Biochemist: The target is an IPT/TIG domain-containing protein from Streptomyces, possibly just one domain of it: MTFTLTGTNLAQATAVLVGATPAGFTVVSDSHIVVDAPPGTAGPLDVTVTTPGGISSPKTYNRVAAPGI

The starting nanobody, numbered sequentially like the target, is: QVQLVESGGGSVQAGGSLRLSCAASGSTSSINVMGWFRQAPGKEREGVAALLVRPGRTYYANSVKGRFTVSLDNAKNTVYLQMNSLKPEDTALYYCAAFLRIRDRNGRGGSETYWGQGTQVTVSA

Folding the sequences together gives this model.
């Protein structure tokens, strides 16, 4: 699943963690990163970004359930 | 370009210990995160432990906290996973992964991930 982080000072990002799991990411701008989150259970996920300036405070994102058919 | 080689897998009885190694070679100074993942038959691959190379902070899945420890030997470019108090539920193929920041010559980019081929851990009741 992918989602967008918005924030400040993101251009120099070196890592994104979703919970305890490192995730792939693409830096779109200094204010936007697209995260490729691992699959998992629906519910809240704490996401952090690391830059040379430090590790961000966690921000909670909600993983949605997979669509049913 | 990064190559990762895992070792240290094997069979052990419940309650036992194993130490996995992941030796990195190539452009290792660019690595930002080393992670351990595992996949059991019939299950999705899951993150087990991660280490931010700078500042050395570690993270663990709830299922392994207190039992597993990740560490890094910078001189050998090798990350370890010490697995104690092993349970049959820890049986899986364990993978090492390295996460780098990549910029193209136009200044755009994101992360790039390199994976090892995995090492099997089997825990008998």
């Amino acid at each position: 699943m992918t989602f967008t982080l918005t924030g400040t000072n993101l251009a120099q990002a070196t890592a994104v963690l979703v919970g305890a799991t490192p995730a792939g990411f693409t830096v779109v701008s200094d204010s936007h990163i697209v995260v490729d989150a691992p699959p998992g259970t629906a519910g809240p996920l704490d996401v952090t970004v690391t830059t040379p300036g430090g590790i961000s405070s966690p921000k909670t994102y909600n993983r949605v359930a997979a669509p049913g058919i | 370009q990064v190559q990762l080689v895992e070792s240290g897998g094997g069979s052990v009885q419940a309650g036992g210990s194993l130490r996995l190694s992941c030796a990195a070679s190539g452009s290792t100074s660019s690595i930002n995160v080393m992670g351990w993942f595992r996949q059991a038959p019939g299950k999705e691959r899951e993150g087990v432990a991660a280490l931010l190379v700078r500042p050395g902070r570690t993270y663990y899945a709830n299922s392994v906290k207190g039992r597993f420890t990740v560490s890094l030997d910078n001189a050998k470019n090798t990350v370890y996973l010490q697995m104690n108090s092993l349970k049959p539920e820890d049986t899986a193929l364990y993978y090492c992964a390295a996460f780098l920041r990549i910029r193209d010559r136009n200044g755009r980019g994101g992360s790039e991930t390199y994976w090892g081929q995995g090492t099997q851990v089997t825990v008998s009741a």

Structural biologist: All structures and effects on binding here are computer predictions, not laboratory measurements.

Biochemist: Round 1 makes V33I, R101D and S111L in the nanobody. Val33 rests on target Pro22. Arg101 hydrogen-bonds to the backbone of target Ala11 and Ala13 and lies against Phe25 and Val27, while Ser111 hydrogen-bonds to Phe25's backbone. Is this worth synthesizing for tighter binding?

Structural biologist: No, it is predicted to bind worse. Ile33 adds target Leu17, but the pose shifts and Asp101 and Leu111 lose those hydrogen bonds. Aspartate is short and cannot donate like arginine, and leucine has no hydroxyl, which may explain the loss.

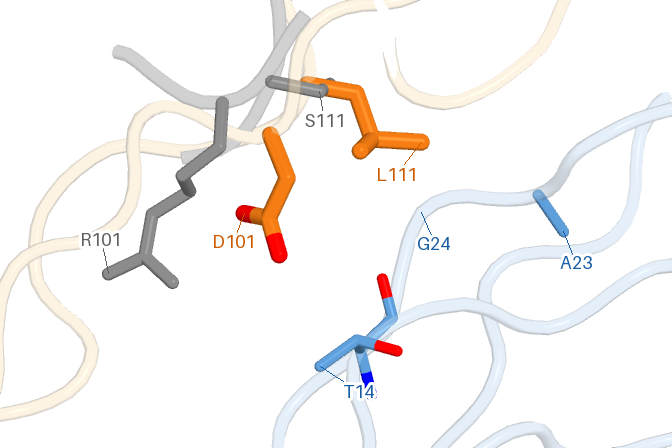
S111L and R101D near target Thr14, Ala23 and Gly24, with the old binder overlaid on the new pose, old side chains gray, new ones orange and target residues blue. Here and below, any dashes link polar atoms that lie close in one sampled model; a bond that most other predictions lack is treated as absent in the text.

Biochemist: Round 2 tries L52F, F99L and G110S. Leu52 touches target Ile55, Phe99 covers target Pro22, and Gly110 skims target Phe25 to Val27. Is it predicted to bind more strongly?

Structural biologist: No, much more weakly. No reliable pose emerges, so contacts cannot tell us which mutation matters.

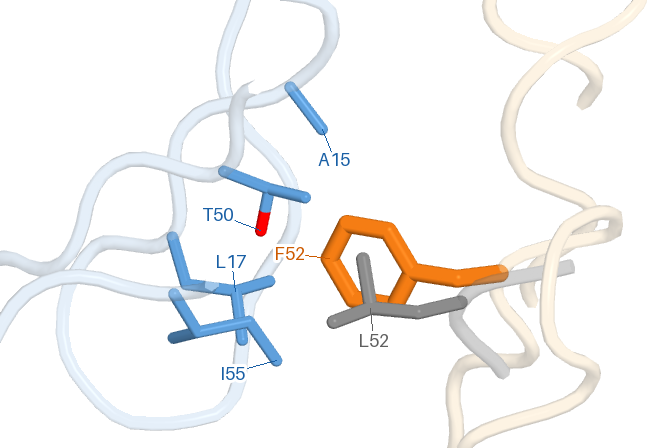
L52F beside target Leu17, Thr50 and Ile55.

Biochemist: Round 3 combines V33I, A50Y and G109N. Val33 and Ala50 both meet target Pro22, and Gly109 pairs backbones with target Val27. Is binding up, down or flat?

Structural biologist: Far down in the prediction, with no convincing complex. Ile33 allowed a pose earlier, so one suspect is tyrosine crowding the space that alanine fits.

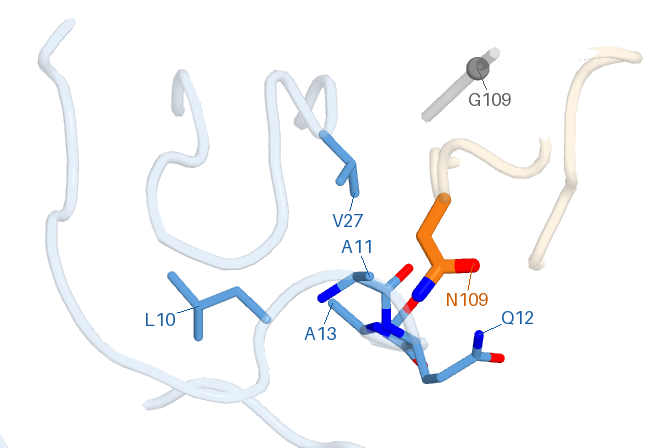
G109N near target Gln12, Ala13 and Val27, overlaid on the parent's pose.

Biochemist: Round 4 brings L52P, R108Y and G109N. Leu52 sits on target Ile55, Arg108 grazes target Val27 and Val28, and Gly109 bonds to Val27. Does it bind more or less avidly?

Structural biologist: Much less avidly, the model suggests, and the placement is uncertain. Proline might distort CDR2, though it isn't tested alone.

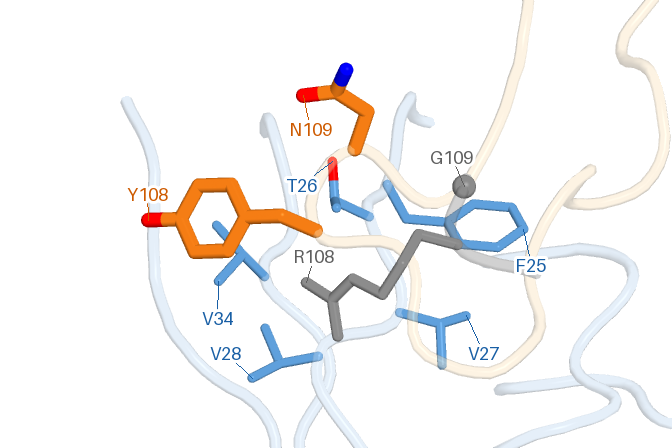
G109N and R108Y near target Thr26, Val27 and Val28, overlaid on the parent's pose.

Biochemist: Round 5 has N32L, A50K and F99P. Asn32 hydrogen-bonds to the backbone of target Thr14, while Ala50 and Phe99 contact target Pro22. Are these deleterious?

Structural biologist: Yes, severely in the prediction, which finds no dependable arrangement. Leucine cannot offer asparagine's side-chain hydrogen bond, lysine puts charge near a nonpolar patch, and proline removes an aromatic face. Any could contribute.

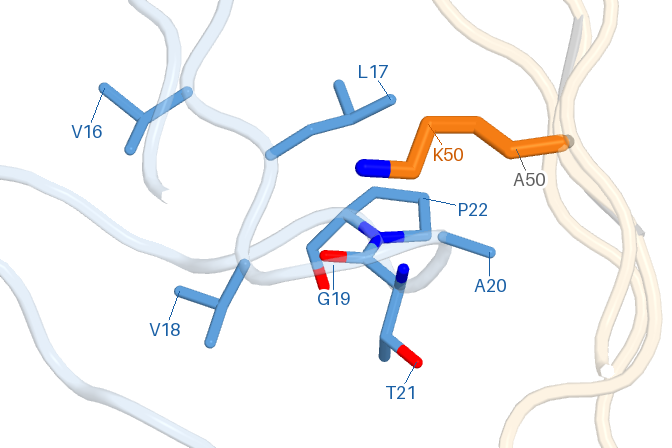
A50K near target Leu17, Ala20 and Pro22, overlaid on the parent's pose.

Biochemist: Round 6 makes N32R, V33A and F99W, changing the partner of target Thr14 and two residues on target Pro22. Is it worth making for tighter binding?

Structural biologist: No, the computed binding is worse. Trp99 hydrogen-bonds to Pro22's backbone and reaches target Ala23, and Ala33 still touches Pro22. But Arg32 loses the Thr14 bond, Leu52 leaves target Ile55, and framework contacts rearrange. Those losses may outweigh the gains.

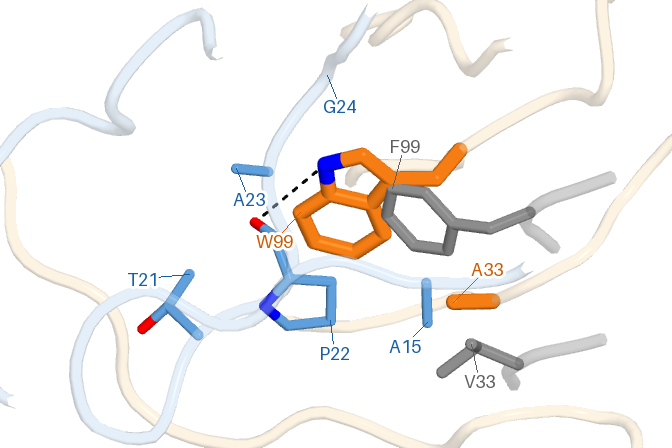
F99W and V33A around target Pro22 and Ala23.

Biochemist: Round 7 tries N32S, P55G and S111D. Asn32 bonds to target Thr14, the binder's Pro55 leans on target Ile55, and Ser111 bonds to target Phe25. Is stronger binding predicted?

Structural biologist: No, far weaker, without a trustworthy pose. Aspartate would face a backbone carbonyl poorly, and glycine may loosen CDR2, but both explanations are conjecture.

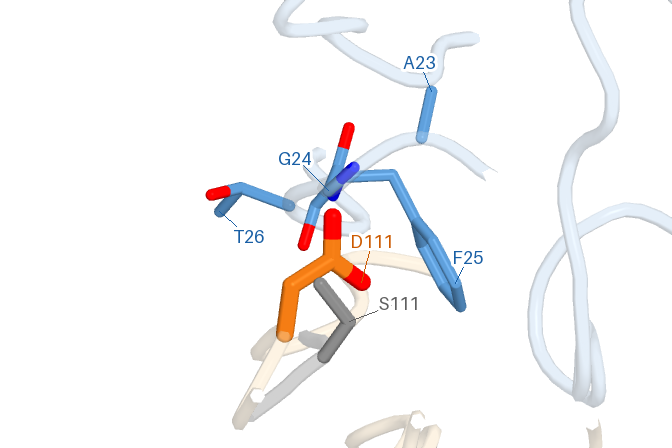
S111D near target Gly24 and Phe25, overlaid on the parent's pose.

Biochemist: Round 8 is L52M, R54S and Y59A. Leu52 contacts target Ile55, Arg54 brushes target Thr50, and Tyr59 covers target Leu17 and Ala20. Up, down or flat?

Structural biologist: Sharply down, as modelled. Met52 reaches both Leu17 and Ile55, and Ser54 stays peripheral, but Ala59 keeps only Ala20. Framework Glu44 also leaves target Pro39. Removing the ring from that hydrophobic patch is a plausible cost.

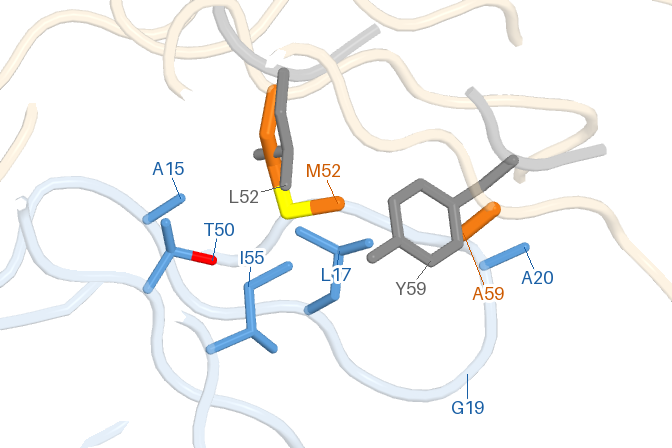
L52M and Y59A near target Leu17, Ala20 and Ile55.

Biochemist: Round 9 combines F99I, R103K and S111N. Phe99 lies on target Pro22, Arg103 skims target Ala11 and Gln12, and Ser111 bonds to target Phe25. More avid or less?

Structural biologist: Much less, by prediction. Ile99 keeps Pro22 and Lys103 has no lasting contact. Asn111 bonds to the backbone of target Ala23 instead, giving up the Phe25 hydrogen bonds. That suggests the location of a bond matters.

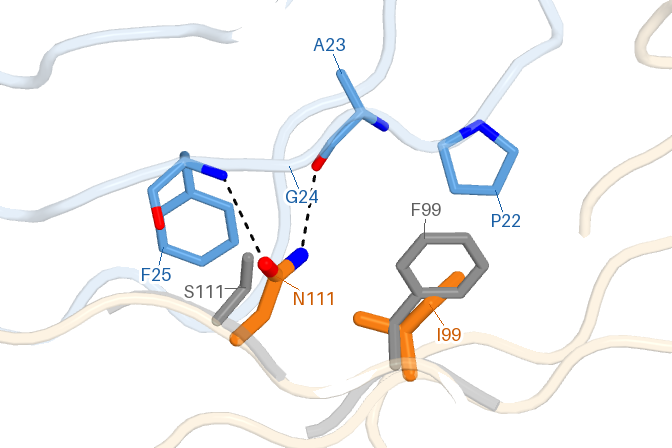
S111N and F99I beside target Pro22, Ala23 and Phe25.

Biochemist: Round 10 brings L52Y, F99Y and R101K. Leu52 meets target Ile55, Phe99 meets target Pro22, and Arg101 bonds to target Ala11 and Ala13. Is this set harmful?

Structural biologist: Yes, the predicted harm is large, and no credible pose remains. Two mutations look conservative, yet a hydroxyl needs room and a partner, and lysine lacks arginine's flat array of donors. The cause is unresolved.

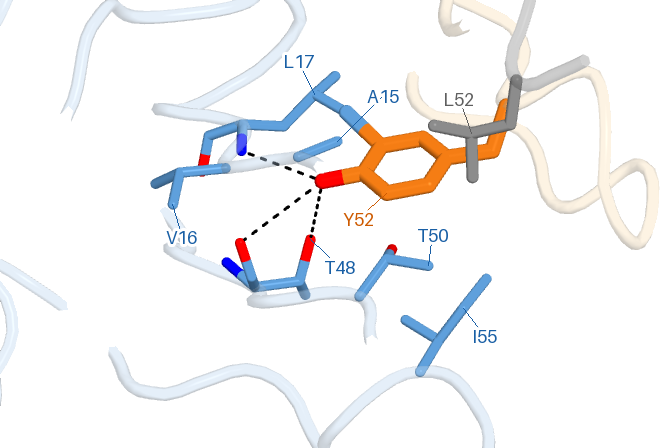
L52Y near target Leu17, Thr50 and Ile55.

Biochemist: Round 11 has F99W, R108W and S111G. Phe99 covers target Pro22, Arg108 grazes target Val27 and Val28, and Ser111 bonds to target Phe25. Would you synthesize it for tighter binding?

Structural biologist: No, it is expected to bind far worse, with no well-defined complex. Trp99 allowed a pose before, so the added bulk at 108 or the missing hydroxyl at 111 may contribute.

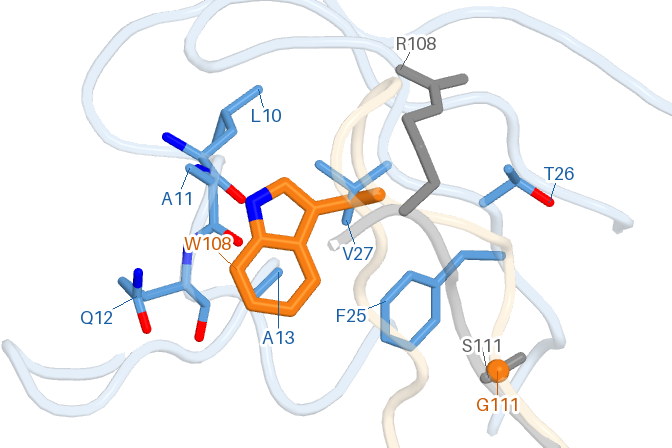
R108W and S111G near target Gln12, Phe25 and Val27, overlaid on the parent's pose.

Biochemist: Round 12 makes Y59H, G109N and G110N. Tyr59 lies over target Leu17 and Ala20, Gly109 pairs with target Val27, and Gly110 lightly touches that stretch. Does the model predict stronger binding?

Structural biologist: No, weaker. His59 keeps both contacts. Asn109 adds backbone bonds to target Gln12 and Ala13, and Asn110 bonds to Val27 and touches target Thr26, while the binder's Pro55 leaves target Ile55. The contacts don't readily explain the decline, and extra hydrogen bonds evidently guarantee nothing.

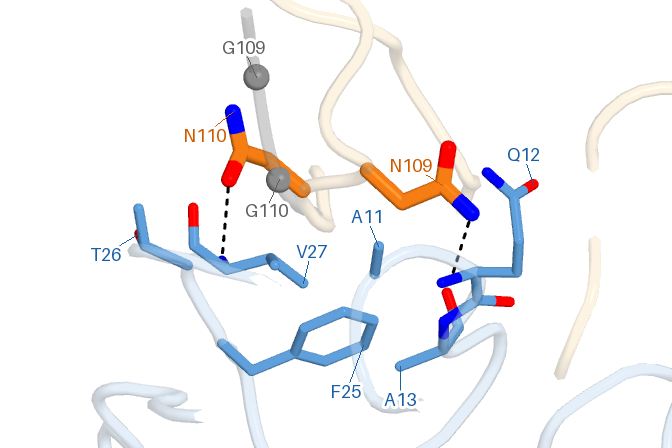
G109N and G110N near target Gln12, Ala13, Thr26 and Val27, with the old binder overlaid on the new pose.

Biochemist: Round 13 tries R54H, Y59F and R101K. Arg54 brushes target Thr50, Tyr59 covers target Leu17 and Ala20, and Arg101 spans target Ala11, Ala13, Phe25 and Val27. Up, down or flat?

Structural biologist: Down, in the model. His54 and Phe59 preserve the old contacts, but Lys101 only grazes target Gln12 and Thr14. I infer that positive charge alone cannot replace arginine's shape and hydrogen bonding.

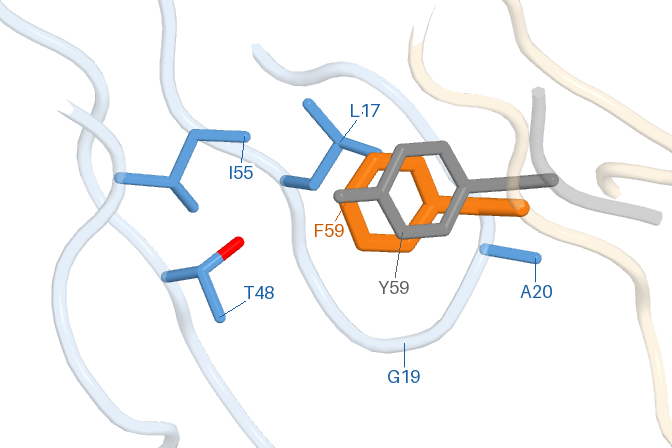
Y59F beside target Leu17 and Ala20.

Biochemist: Round 14 is R54K, G109N and S111T. Arg54 is just in reach of target Thr50, while Gly109 and Ser111 bond to target Val27 and Phe25. More or less avid binding?

Structural biologist: Less avid, the prediction says. Lys54 remains marginal, Asn109 keeps Val27 and adds a bond to target Ala11, and Thr111 retains serine's bonds, consistent with a role for the hydroxyl. Nothing in these contacts accounts for the drop.

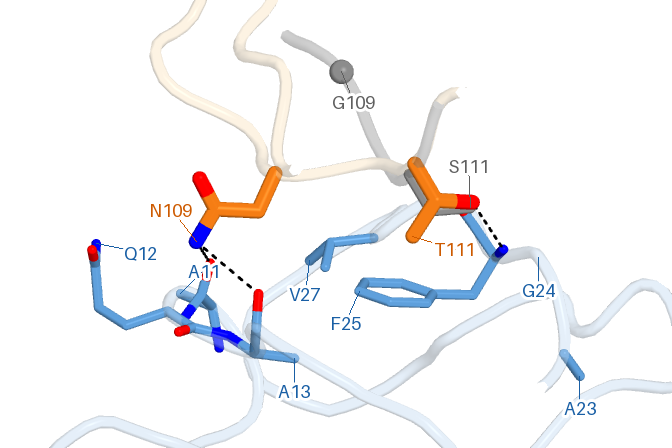
S111T and G109N near target Ala11, Phe25 and Val27.

Biochemist: Round 15 combines L52F, R108W and G110D. Leu52 rests on target Ile55, while Arg108 and Gly110 skim the region around target Val27. Deleterious?

Structural biologist: Yes, strongly so in the prediction, and no placement is reliable. Every variant with an aromatic at 52 has fared this way, hinting at limited room, though always alongside other mutations.

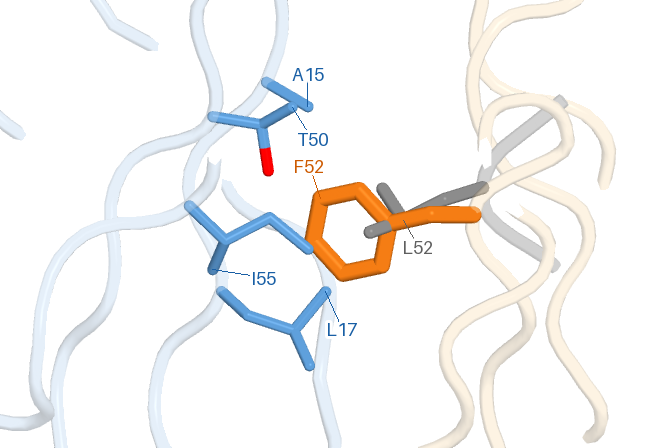
L52F near target Ala15, Leu17 and Ile55.

Biochemist: Round 16 brings R57E, R108H and G109S. Arg57 lies against target Ile55, Arg108 grazes target Val27 and Val28, and Gly109 pairs with Val27. Is it worth synthesizing for a tighter binder?

Structural biologist: No, modelled binding is worse. Glu57 keeps Ile55, His108 stays peripheral and Ser109 keeps the backbone pairing. With contacts so similar, I can only speculate that the shift toward negative charge is unfavorable.

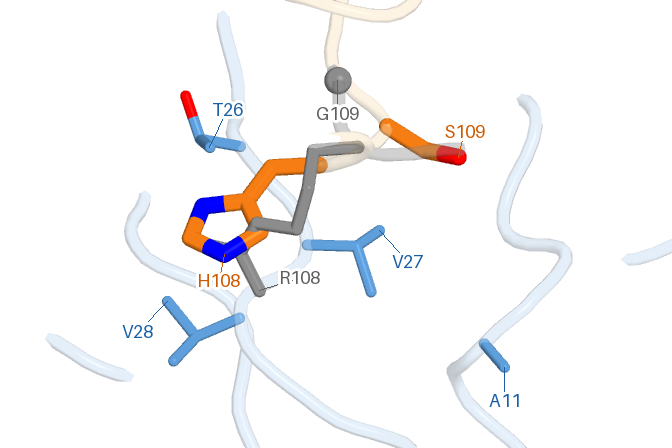
G109S and R108H beside target Thr26, Val27 and Val28.

Biochemist: Round 17 has R57K, R103M and G110Q. Arg57 contacts target Ile55, Arg103 skims target Ala11 and Gln12, and Gly110 skims target Phe25 to Val27. Is it predicted to bind more strongly?

Structural biologist: Yes, it is, and it becomes the parent with all three mutations. Lys57 keeps Ile55, Met103 makes no persistent contact, Gln110 settles against target Thr26, and Arg101 gains target Gln12. Glutamine may supply useful packing while the main contacts survive, but the credit cannot be divided.

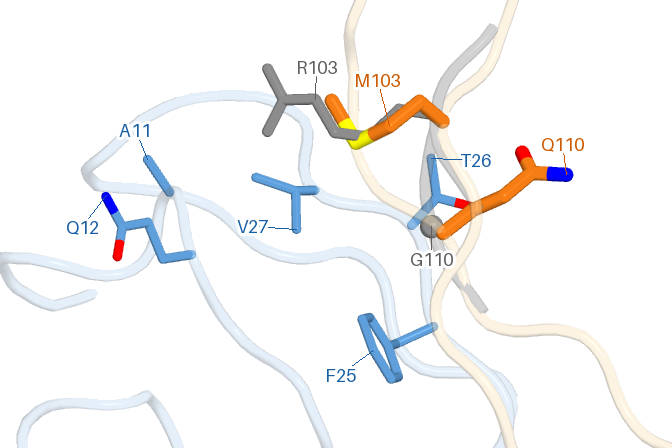
G110Q and R103M near target Ala11, Gln12 and Thr26.

Biochemist: Round 18 adds Y59K, G109N and S111D to that parent. Tyr59 covers target Leu17 and Ala20, Gly109 pairs with target Val27, and Ser111 touches target Gly24 and bonds to Phe25. Up, down or flat?

Structural biologist: Steeply down in the computation, with no settled pose, so the parent stays. Charges beside a hydrophobic patch and a backbone edge could both be costly.

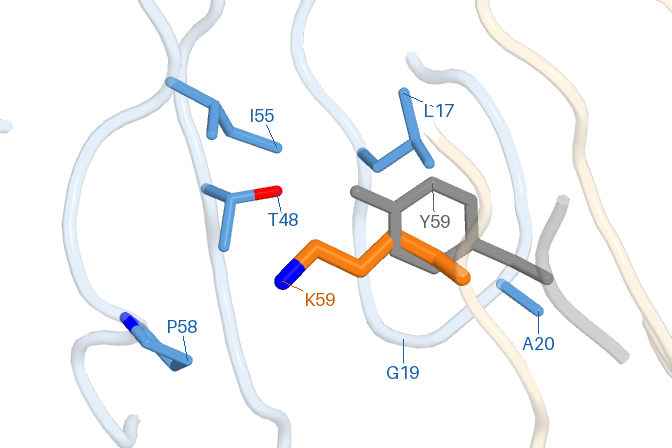
Y59K near target Leu17, Ala20 and Ile55.

Biochemist: Round 19 makes G35F, R54Q and G109Y. Gly35 only just reaches target Pro22, Arg54 brushes target Thr50, and Gly109 pairs with target Val27. More avid or less?

Structural biologist: More avid, as predicted, and all three are kept. Phe35 rests on Pro22, Val33 and Leu52 gain target Leu17, and Ala50 gains target Ala20. Gln54 stays marginal, Tyr109 has no stable contact, and framework Phe37 and Glu44 lose their partners. The ring at 35 may fill a gap and repay those losses, though it is never tested alone.

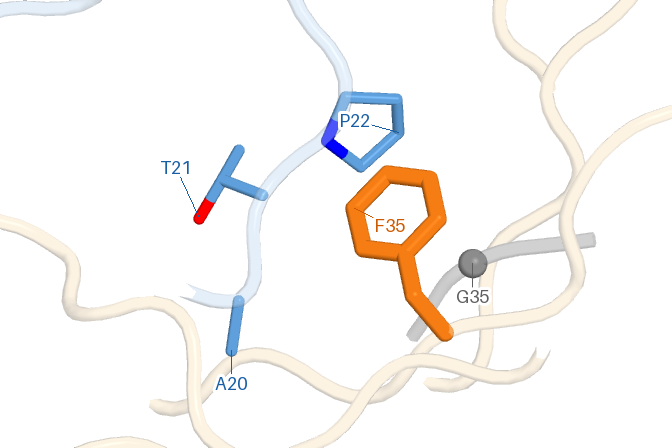
G35F beside target Ala20, Thr21 and Pro22.

Biochemist: Which design is best overall?

Structural biologist: That one, carrying G35F, R54Q, R57K, R103M, G109Y and G110Q. It is predicted to bind better than the start, with moderate confidence in the interface: QVQLVESGGGSVQAGGSLRLSCAASGSTSSINVMFWFRQAPGKEREGVAALLVQPGKTYYANSVKGRFTVSLDNAKNTVYLQMNSLKPEDTALYYCAAFLRIMDRNGRYQSETYWGQGTQVTVSA

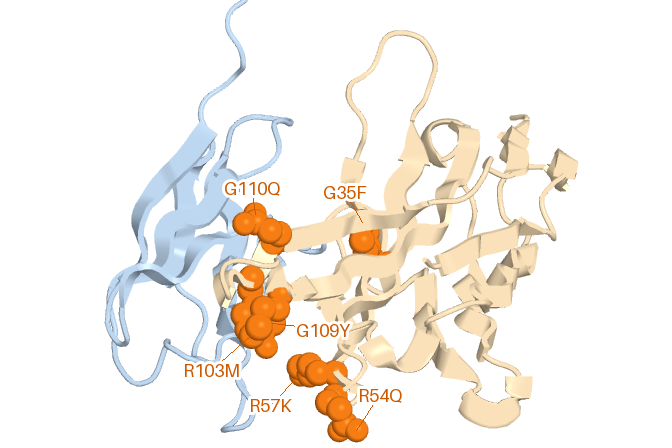
The final complex, with the target pale blue, the binder pale orange and side chains that differ from the start as orange spheres.

Biochemist: What does this target want from a binder?

Structural biologist: The predictions favor nonpolar cover for target Leu17, Ala20, Pro22 and Ile55. On the binder, that means phenylalanines at 35 and 99 and Val33 around Pro22, a small Ala50, and Tyr59's ring over Leu17 and Ala20. Leu52, Pro55 and the long chain of Lys57 surround Ile55.

They also favor hydrogen bonds to exposed target backbone. In the best design, Asn32 bonds to Thr14, while Arg101 and Ser111 both bond to Phe25, the arginine having left Ala11 and Ala13. Binder positions 54, 103, 109 and 110 can change, and the pairing with target Val27 appears dispensable.

The predictions discourage replacing Asn32, Leu52, Tyr59, Phe99, Arg101 or Ser111, putting bulk at 50, or introducing acidic residues at the interface. Since mutations always come in threes, these preferences are inferences from combinations.